The target is an archaeal four helix bundle protein.

Target sequence: MGEVDFTGLQAYEEVSPAVVKGLKLLRDLDDYDTYWDFILKGLRRDLAESLPLLADGYNRYHYDEKAEAYKKVRSKLSRCQSCFLILKDIGVLTNEDVDSICRSLEGGIGRLNGLISRMEDDE

Starting binder: ELLEGLSRDEARDVLEDFWDFFMDAVDEVAELLDEDGDDAAAALPATRGTVEQLRQIMKELLREFAELQ

Modelled complex:
Amino acid sequence: MGEVDFTGLQAYEEVSPAVVKGLKLLRDLDDYDTYWDFILKGLRRDLAESLPLLADGYNRYHYDEKAEAYKKVRSKLSRCQSCFLILKDIGVLTNEDVDSICRSLEGGIGRLNGLISRMEDDE
Amino acid sequence: ELLEGLSRDEARDVLEDFWDFFMDAVDEVAELLDEDGDDAAAALPATRGTVEQLRQIMKELLREFAELQ
Repeated sequence: MGEVDFTGLQAYEEVSPAVVKGLKLLRDLDDYDTYWDFILKGLRRDLAESLPLLADGYNRYHYDEKAEAYKKVRSKLSRCQSCFLILKDIGVLTNEDVDSICRSLEGGIGRLNGLISRMEDDE
Repeated sequence: ELLEGLSRDEARDVLEDFWDFFMDAVDEVAELLDEDGDDAAAALPATRGTVEQLRQIMKELLREFAELQ
């Protein structure tokens, strides 16, 4: 018997491992004095906020509020993908790590598109 | 050279300003996904292409900044 909460969403299943891995990689970078550190601030924030915002959307009563929250999560994930691609481009993170994270984020974006569409269709 | 003639502080400002511009373009793709109509659908491929071009410029700016060390 599984729990009935936002962690049962397919979007959560796709996004959660990428967020955890991403935050661990960024924590390992915290001790470096680097010229690209301005990228990390926004990336860390967007990663950290994405799951709480997904939970907020799941727990909203009105479909338009759910769709709005899910759109905000999607925007944060897309920004994260771009940040990770840049970090790959400049050699800060490995191709393997970035490709894995970005693929999972893309899966999450796809799941969010489905949720948004259902919320807007049921209006 | 995109950063030619700039001090390190000036180059950092350019880098961060361009980063903000790049992230705004990324956000525009998300906004187009939420819009209906032929204009949004027609604009989406070009806007994605612009994001990829800006990413290449960002990569070059970061490379040039690293060489100012």

All structures and effects described here are computed predictions, not measurements.

Problem: How does the helix 1 and helix 2 mutant E16Q/A30S/F65W compare with the starting binder, the initial template?

Solution: It probably underperforms the template. Binder Glu16 and Phe65 originally rest on target Phe38 and Tyr35, while Ala30 only grazes target Arg74. The mutant cannot be placed reliably, and no single edit can be blamed.

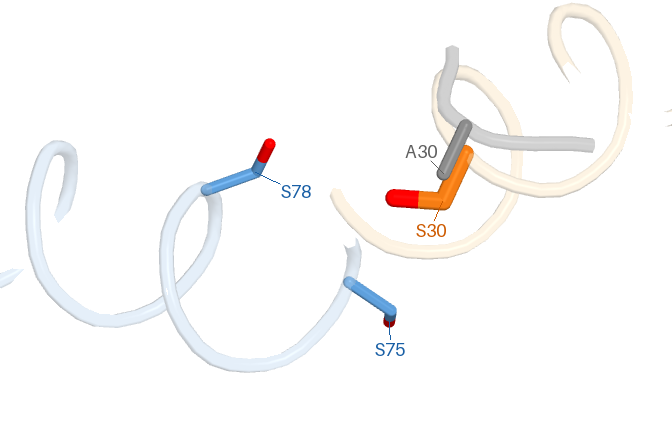
A30S near target Ser75 and Ser78, with the old side chain gray, the new one orange and target residues blue. Here and below, any dashes link polar atoms that lie close in one sampled model; some don't hold up in repeat predictions, and the text doesn't count them.

Problem: Would D34Q/M58F, with an edit in each helix, be expected to mature affinity?

Solution: No, predicted affinity erodes sharply. Template Asp34 touches target Lys71 and forms a salt bridge with Arg74, while Met58 meets target Ile86. The mutant's pose is uncertain, but lost charge or a bulky ring could be responsible.

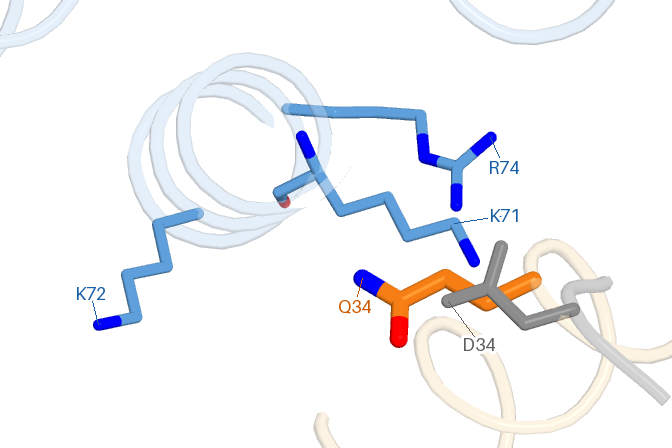
D34Q, laid onto the earlier pose, with target Lys71, Lys72 and Arg74.

Problem: Is F22Y/K59R/L62R predicted to bind more strongly, more weakly or about the same?

Solution: Much more weakly, with no dependable pose. Template Phe22 contacts target Ser82 and Ile86, Lys59 contacts Asp89, and Leu62 contacts Tyr35 and Ile90. Putting a charge into that last, hydrophobic site is a plausible but unisolated cause.

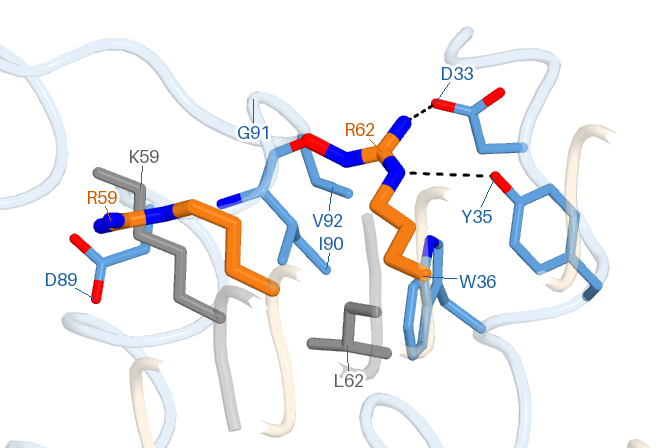
L62R and K59R with target Tyr35, Asp89 and Ile90.

Problem: Up, down or flat: predicted binding after W19F in helix 1?

Solution: Up. Like tryptophan, binder Phe19 nestles against target Phe38, Ile39, Cys83 and Ile86, and binder Leu62 now reaches Phe38 too. The smaller ring may let the helices settle better on this hydrophobic patch. This mutant becomes the template.

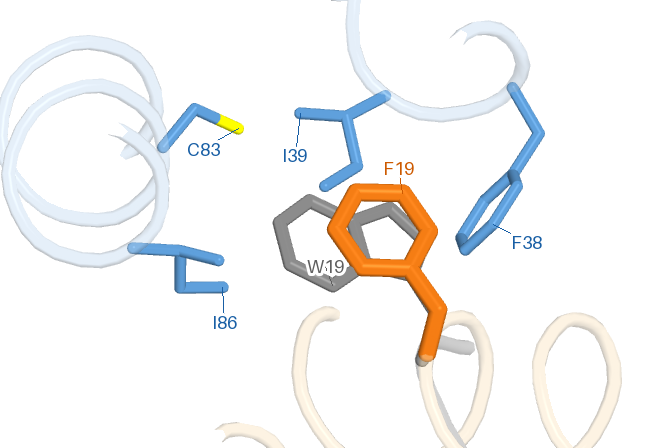
W19F with target Phe38, Ile39, Cys83 and Ile86.

Problem: Describe the change in predicted affinity from F22L/R55K/A66I.

Solution: It falls steeply, and the pose becomes unreliable. Template Arg55 lies along target Leu85 and Ile86 and pairs with Asp89, Phe22 covers Ser82 and Ile86, and Ala66 touches Tyr35. Lysine keeps the charge but may lack the reach, though any of these edits could be at fault.

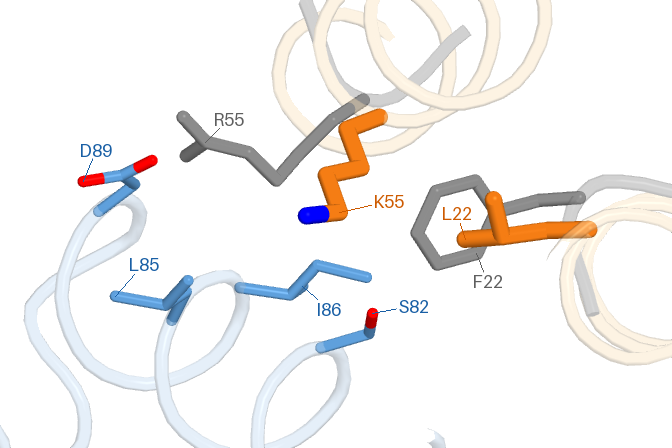
R55K and F22L with target Ser82, Leu85, Ile86 and Asp89.

Problem: Evaluate A66L, near the end of helix 2, against the template.

Solution: It probably does worse. Binder Ala66 sits against target Tyr35, whereas leucine finds no lasting partner. Binder Arg12 picks up Tyr35, but Leu62 loses target Phe38. The larger side chain seems to fit poorly.

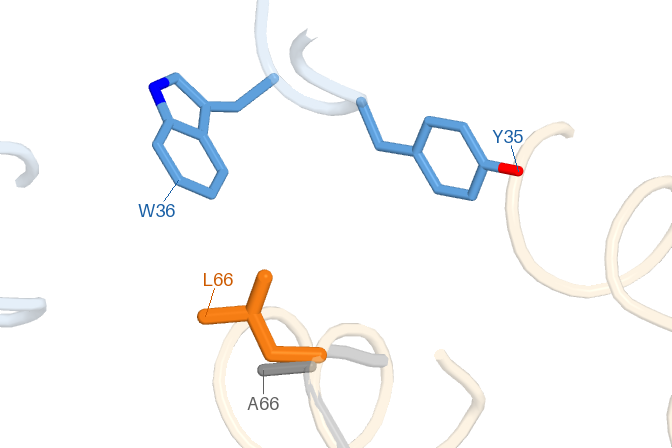
A66L with target Tyr35 and Trp36.

Problem: Would L15F in helix 1 count as affinity-maturing in the predictions?

Solution: No, modelled affinity erodes badly. Binder Leu15 leans on target Phe38, and with phenylalanine there, no trustworthy pose emerges. The rigid ring may be too large for the space.

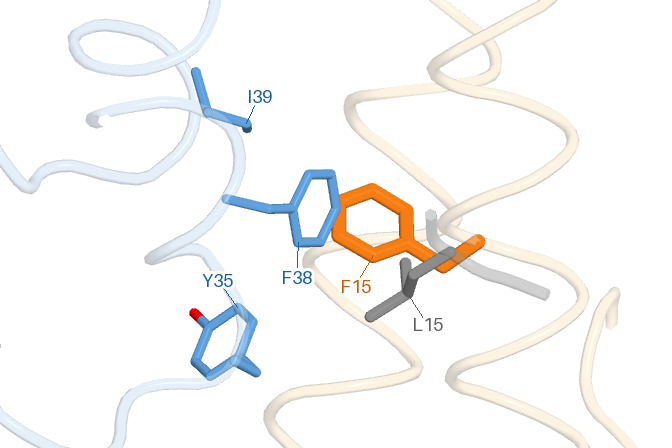
L15F with target Tyr35, Phe38 and Ile39.

Problem: Sort A30S alone by its predicted effect: stronger binder, weaker binder or no change.

Solution: Stronger binder. Binder residue 30 touches target Ser75 before and after, so the contacts do not explain the gain, although a hydroxyl may suit this polar neighbor. The result casts suspicion on E16Q or F65W in the first mutant. Ser30 joins the template.

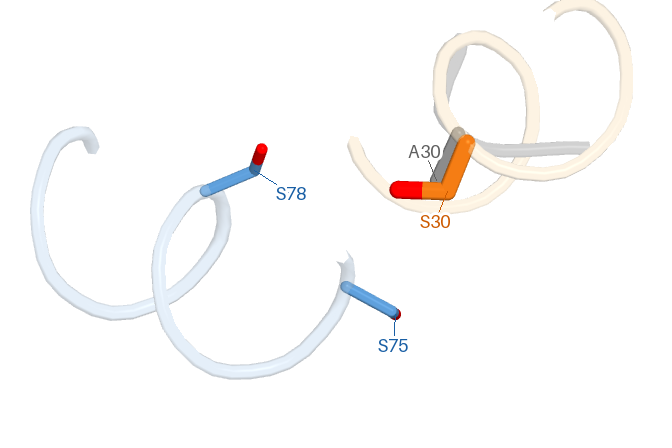
A30S with target Ser75 and Ser78.

Problem: Does F65Y in helix 2 move predicted binding up, down or neither?

Solution: Neither. Both rings lie against target Tyr35, and a new contact between binder Val26 and target Ser78 brings no clear benefit. The hydroxyl seems merely tolerated, and the template keeps Phe65.

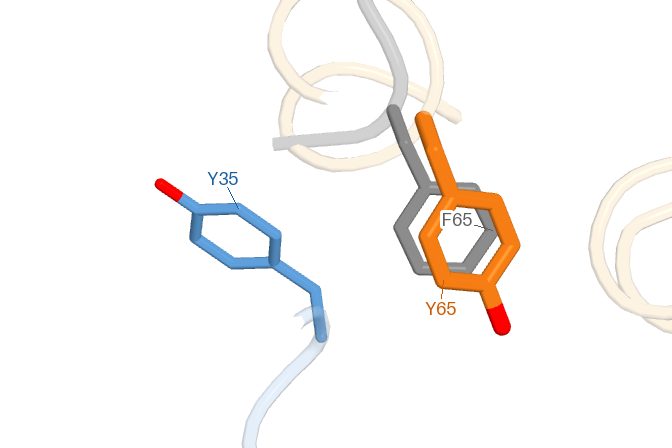
F65Y with target Tyr35.

Problem: What happens to predicted affinity with R12E/D34E, both in helix 1?

Solution: It falls. Binder residue 12 loses its salt bridge with target Asp37, which glutamate might repel. Binder Glu34 still touches target Lys71 but no longer pairs with Arg74, suggesting that length matters as well as charge. Either edit could account for the decline.

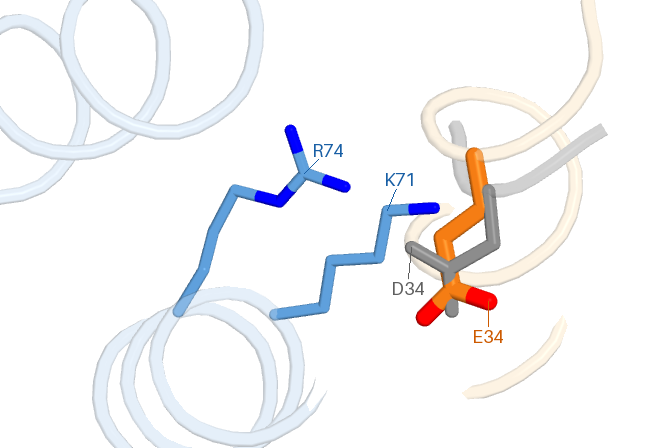
D34E with target Lys71 and Arg74.

Problem: How does D34R compare with the template?

Solution: It probably underperforms by a wide margin. Binder Arg34 keeps the contact with target Lys71 but trades the Arg74 salt bridge for one with Glu68. That apparently cannot make up for placing a positive charge beside two basic residues.

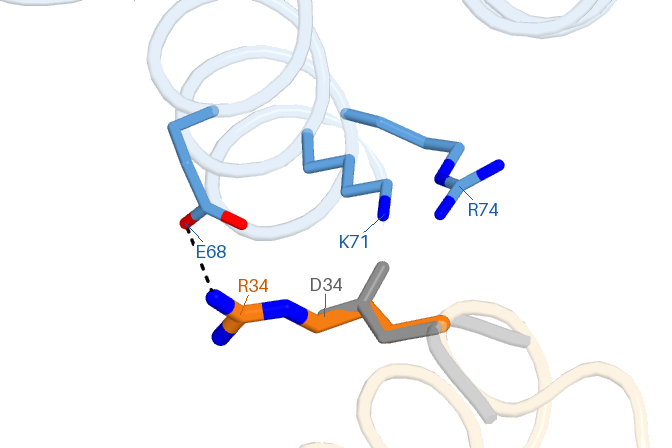
D34R with target Glu68, Lys71 and Arg74.

Problem: Is F19H/K59V/F65Y expected to mature affinity?

Solution: No, predicted affinity erodes severely. Binder His19 keeps target Phe38 and Ile39 but loses Cys83 and Ile86. Val59 adds target Ile86 and Ile90 to the Asp89 contact, and Tyr65 stays on Tyr35. Since F65Y alone is neutral and valine gains contacts, the polar histidine in a hydrophobic patch is the likeliest cause.

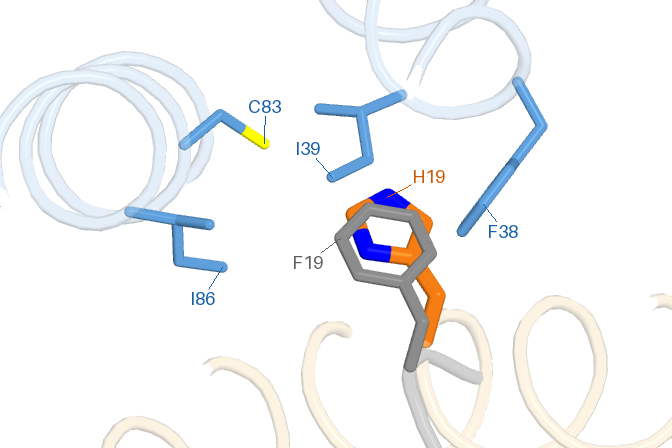
F19H with target Phe38, Ile39, Cys83 and Ile86.

Problem: Which predicted bin suits F22Y/K59V: stronger, weaker or unchanged binding?

Solution: Stronger. Binder Tyr22 retains target Ser82 and Ile86, while Val59 again reaches Ile86 and Ile90 as well as Asp89. Hydrogen bonds involving backbone atoms also link binder Arg63 to target Asp89 and binder Asp34 to target Lys71, though Met58 leaves target Phe38. Extra hydrophobic packing may help, but the credit cannot be divided. Both edits enter the template.

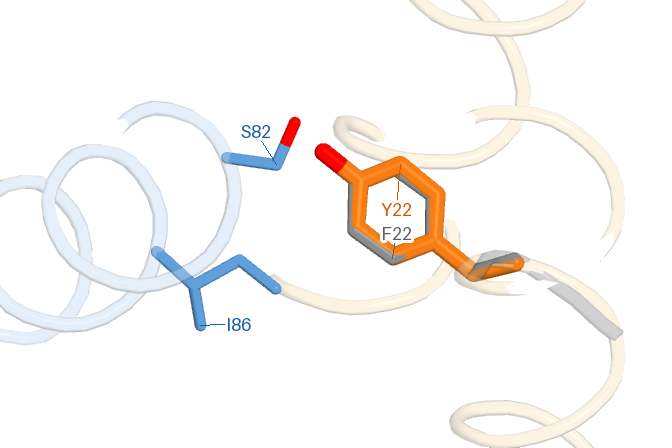
F22Y with target Ser82 and Ile86.

Problem: Up, down or flat: modelled binding after L6M/R12M/E31A, in the opening loop and helix 1?

Solution: Up. Binder residue 12 gives up its salt bridge with target Asp37 and, as methionine, settles on Phe38. Positions 6 and 31 have no persistent target partner before or after. Met12 is thus the natural explanation, though it is not tested alone. All three edits are carried forward.

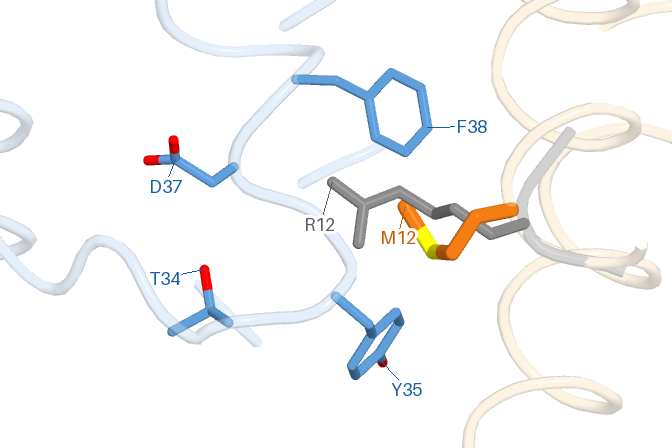
R12M with target Tyr35, Asp37 and Phe38.

Problem: How does predicted affinity respond to M12Y/D27Y/D34W in helix 1?

Solution: It plunges. Binder Tyr12 keeps target Phe38 and adds Tyr35, Tyr27 lies on Ser75 and Arg79, and Trp34 on Arg74, Ile109 and Asn113. Hydrogen bonds appear, but the salt bridges to target Arg79 and Arg74 vanish, and binder Phe19 and Leu62 lose target Ile86 and Phe38, respectively. These losses probably outweigh the new contacts.

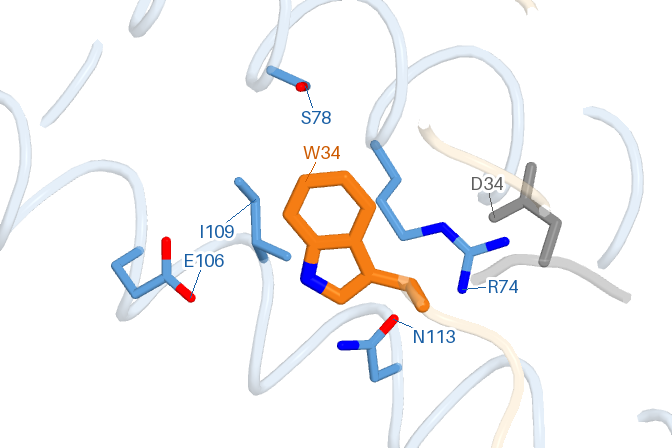
D34W, with the old binder laid onto the new pose, near target Arg74, Ile109 and Asn113.

Problem: Evaluate E67R, at the end of helix 2, against the template.

Solution: It probably matches the template, which keeps Glu67. Neither side chain holds on to the target, which may be why reversing the charge matters little. A new hydrogen bond from binder Tyr22 to the backbone of target Ser82 brings no evident gain.

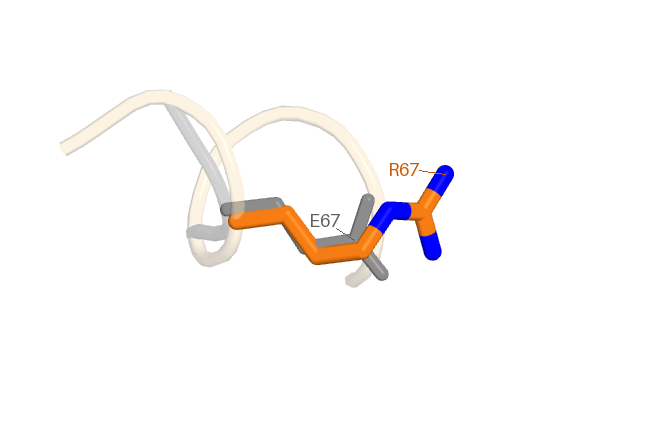
E67R, with no target residue close enough to be drawn.

The best design carries L6M/R12M/W19F/F22Y/A30S/E31A/K59V. It has a confidently modelled interface and is predicted to bind far better than the starting binder.

Final sequence: ELLEGMSRDEAMDVLEDFFDFYMDAVDEVSALLDEDGDDAAAALPATRGTVEQLRQIMVELLREFAELQ

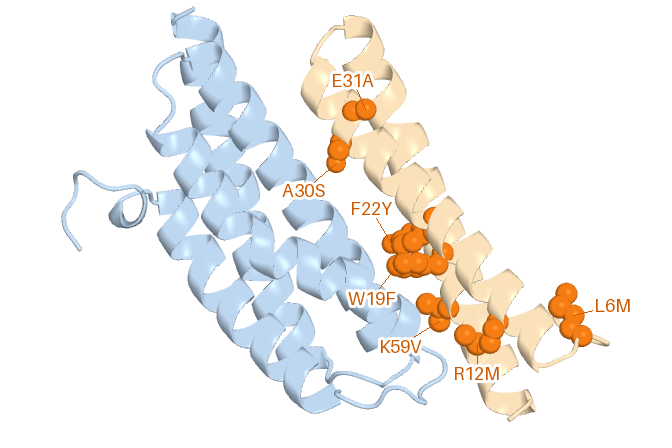
The final complex, with the target pale blue, the binder pale orange and side chains that differ from the start as orange spheres.

The predictions favor close-fitting hydrophobic side chains over the target patch formed by Tyr35, Phe38, Ile39, Cys83, Ile86 and Ile90. On the binder, that means phenylalanine at 19, leucine at 15 and 62, an aromatic ring at 65 and a small residue at 66. Met12, Tyr22 and Val59 also belong here, though their support comes from combined edits.

Around that patch, the favored designs keep binder Asp27 opposite target Arg79, Asp34 opposite Lys71 and Arg74, and Arg55 opposite Asp89, with a small, polar Ser30 beside target Ser75. The predictions argue against extra bulk at binder positions 15 and 66 and a positive charge at 34. More tentatively, they disfavor any other replacement of Asp34, histidine at 19 and a charge at 62.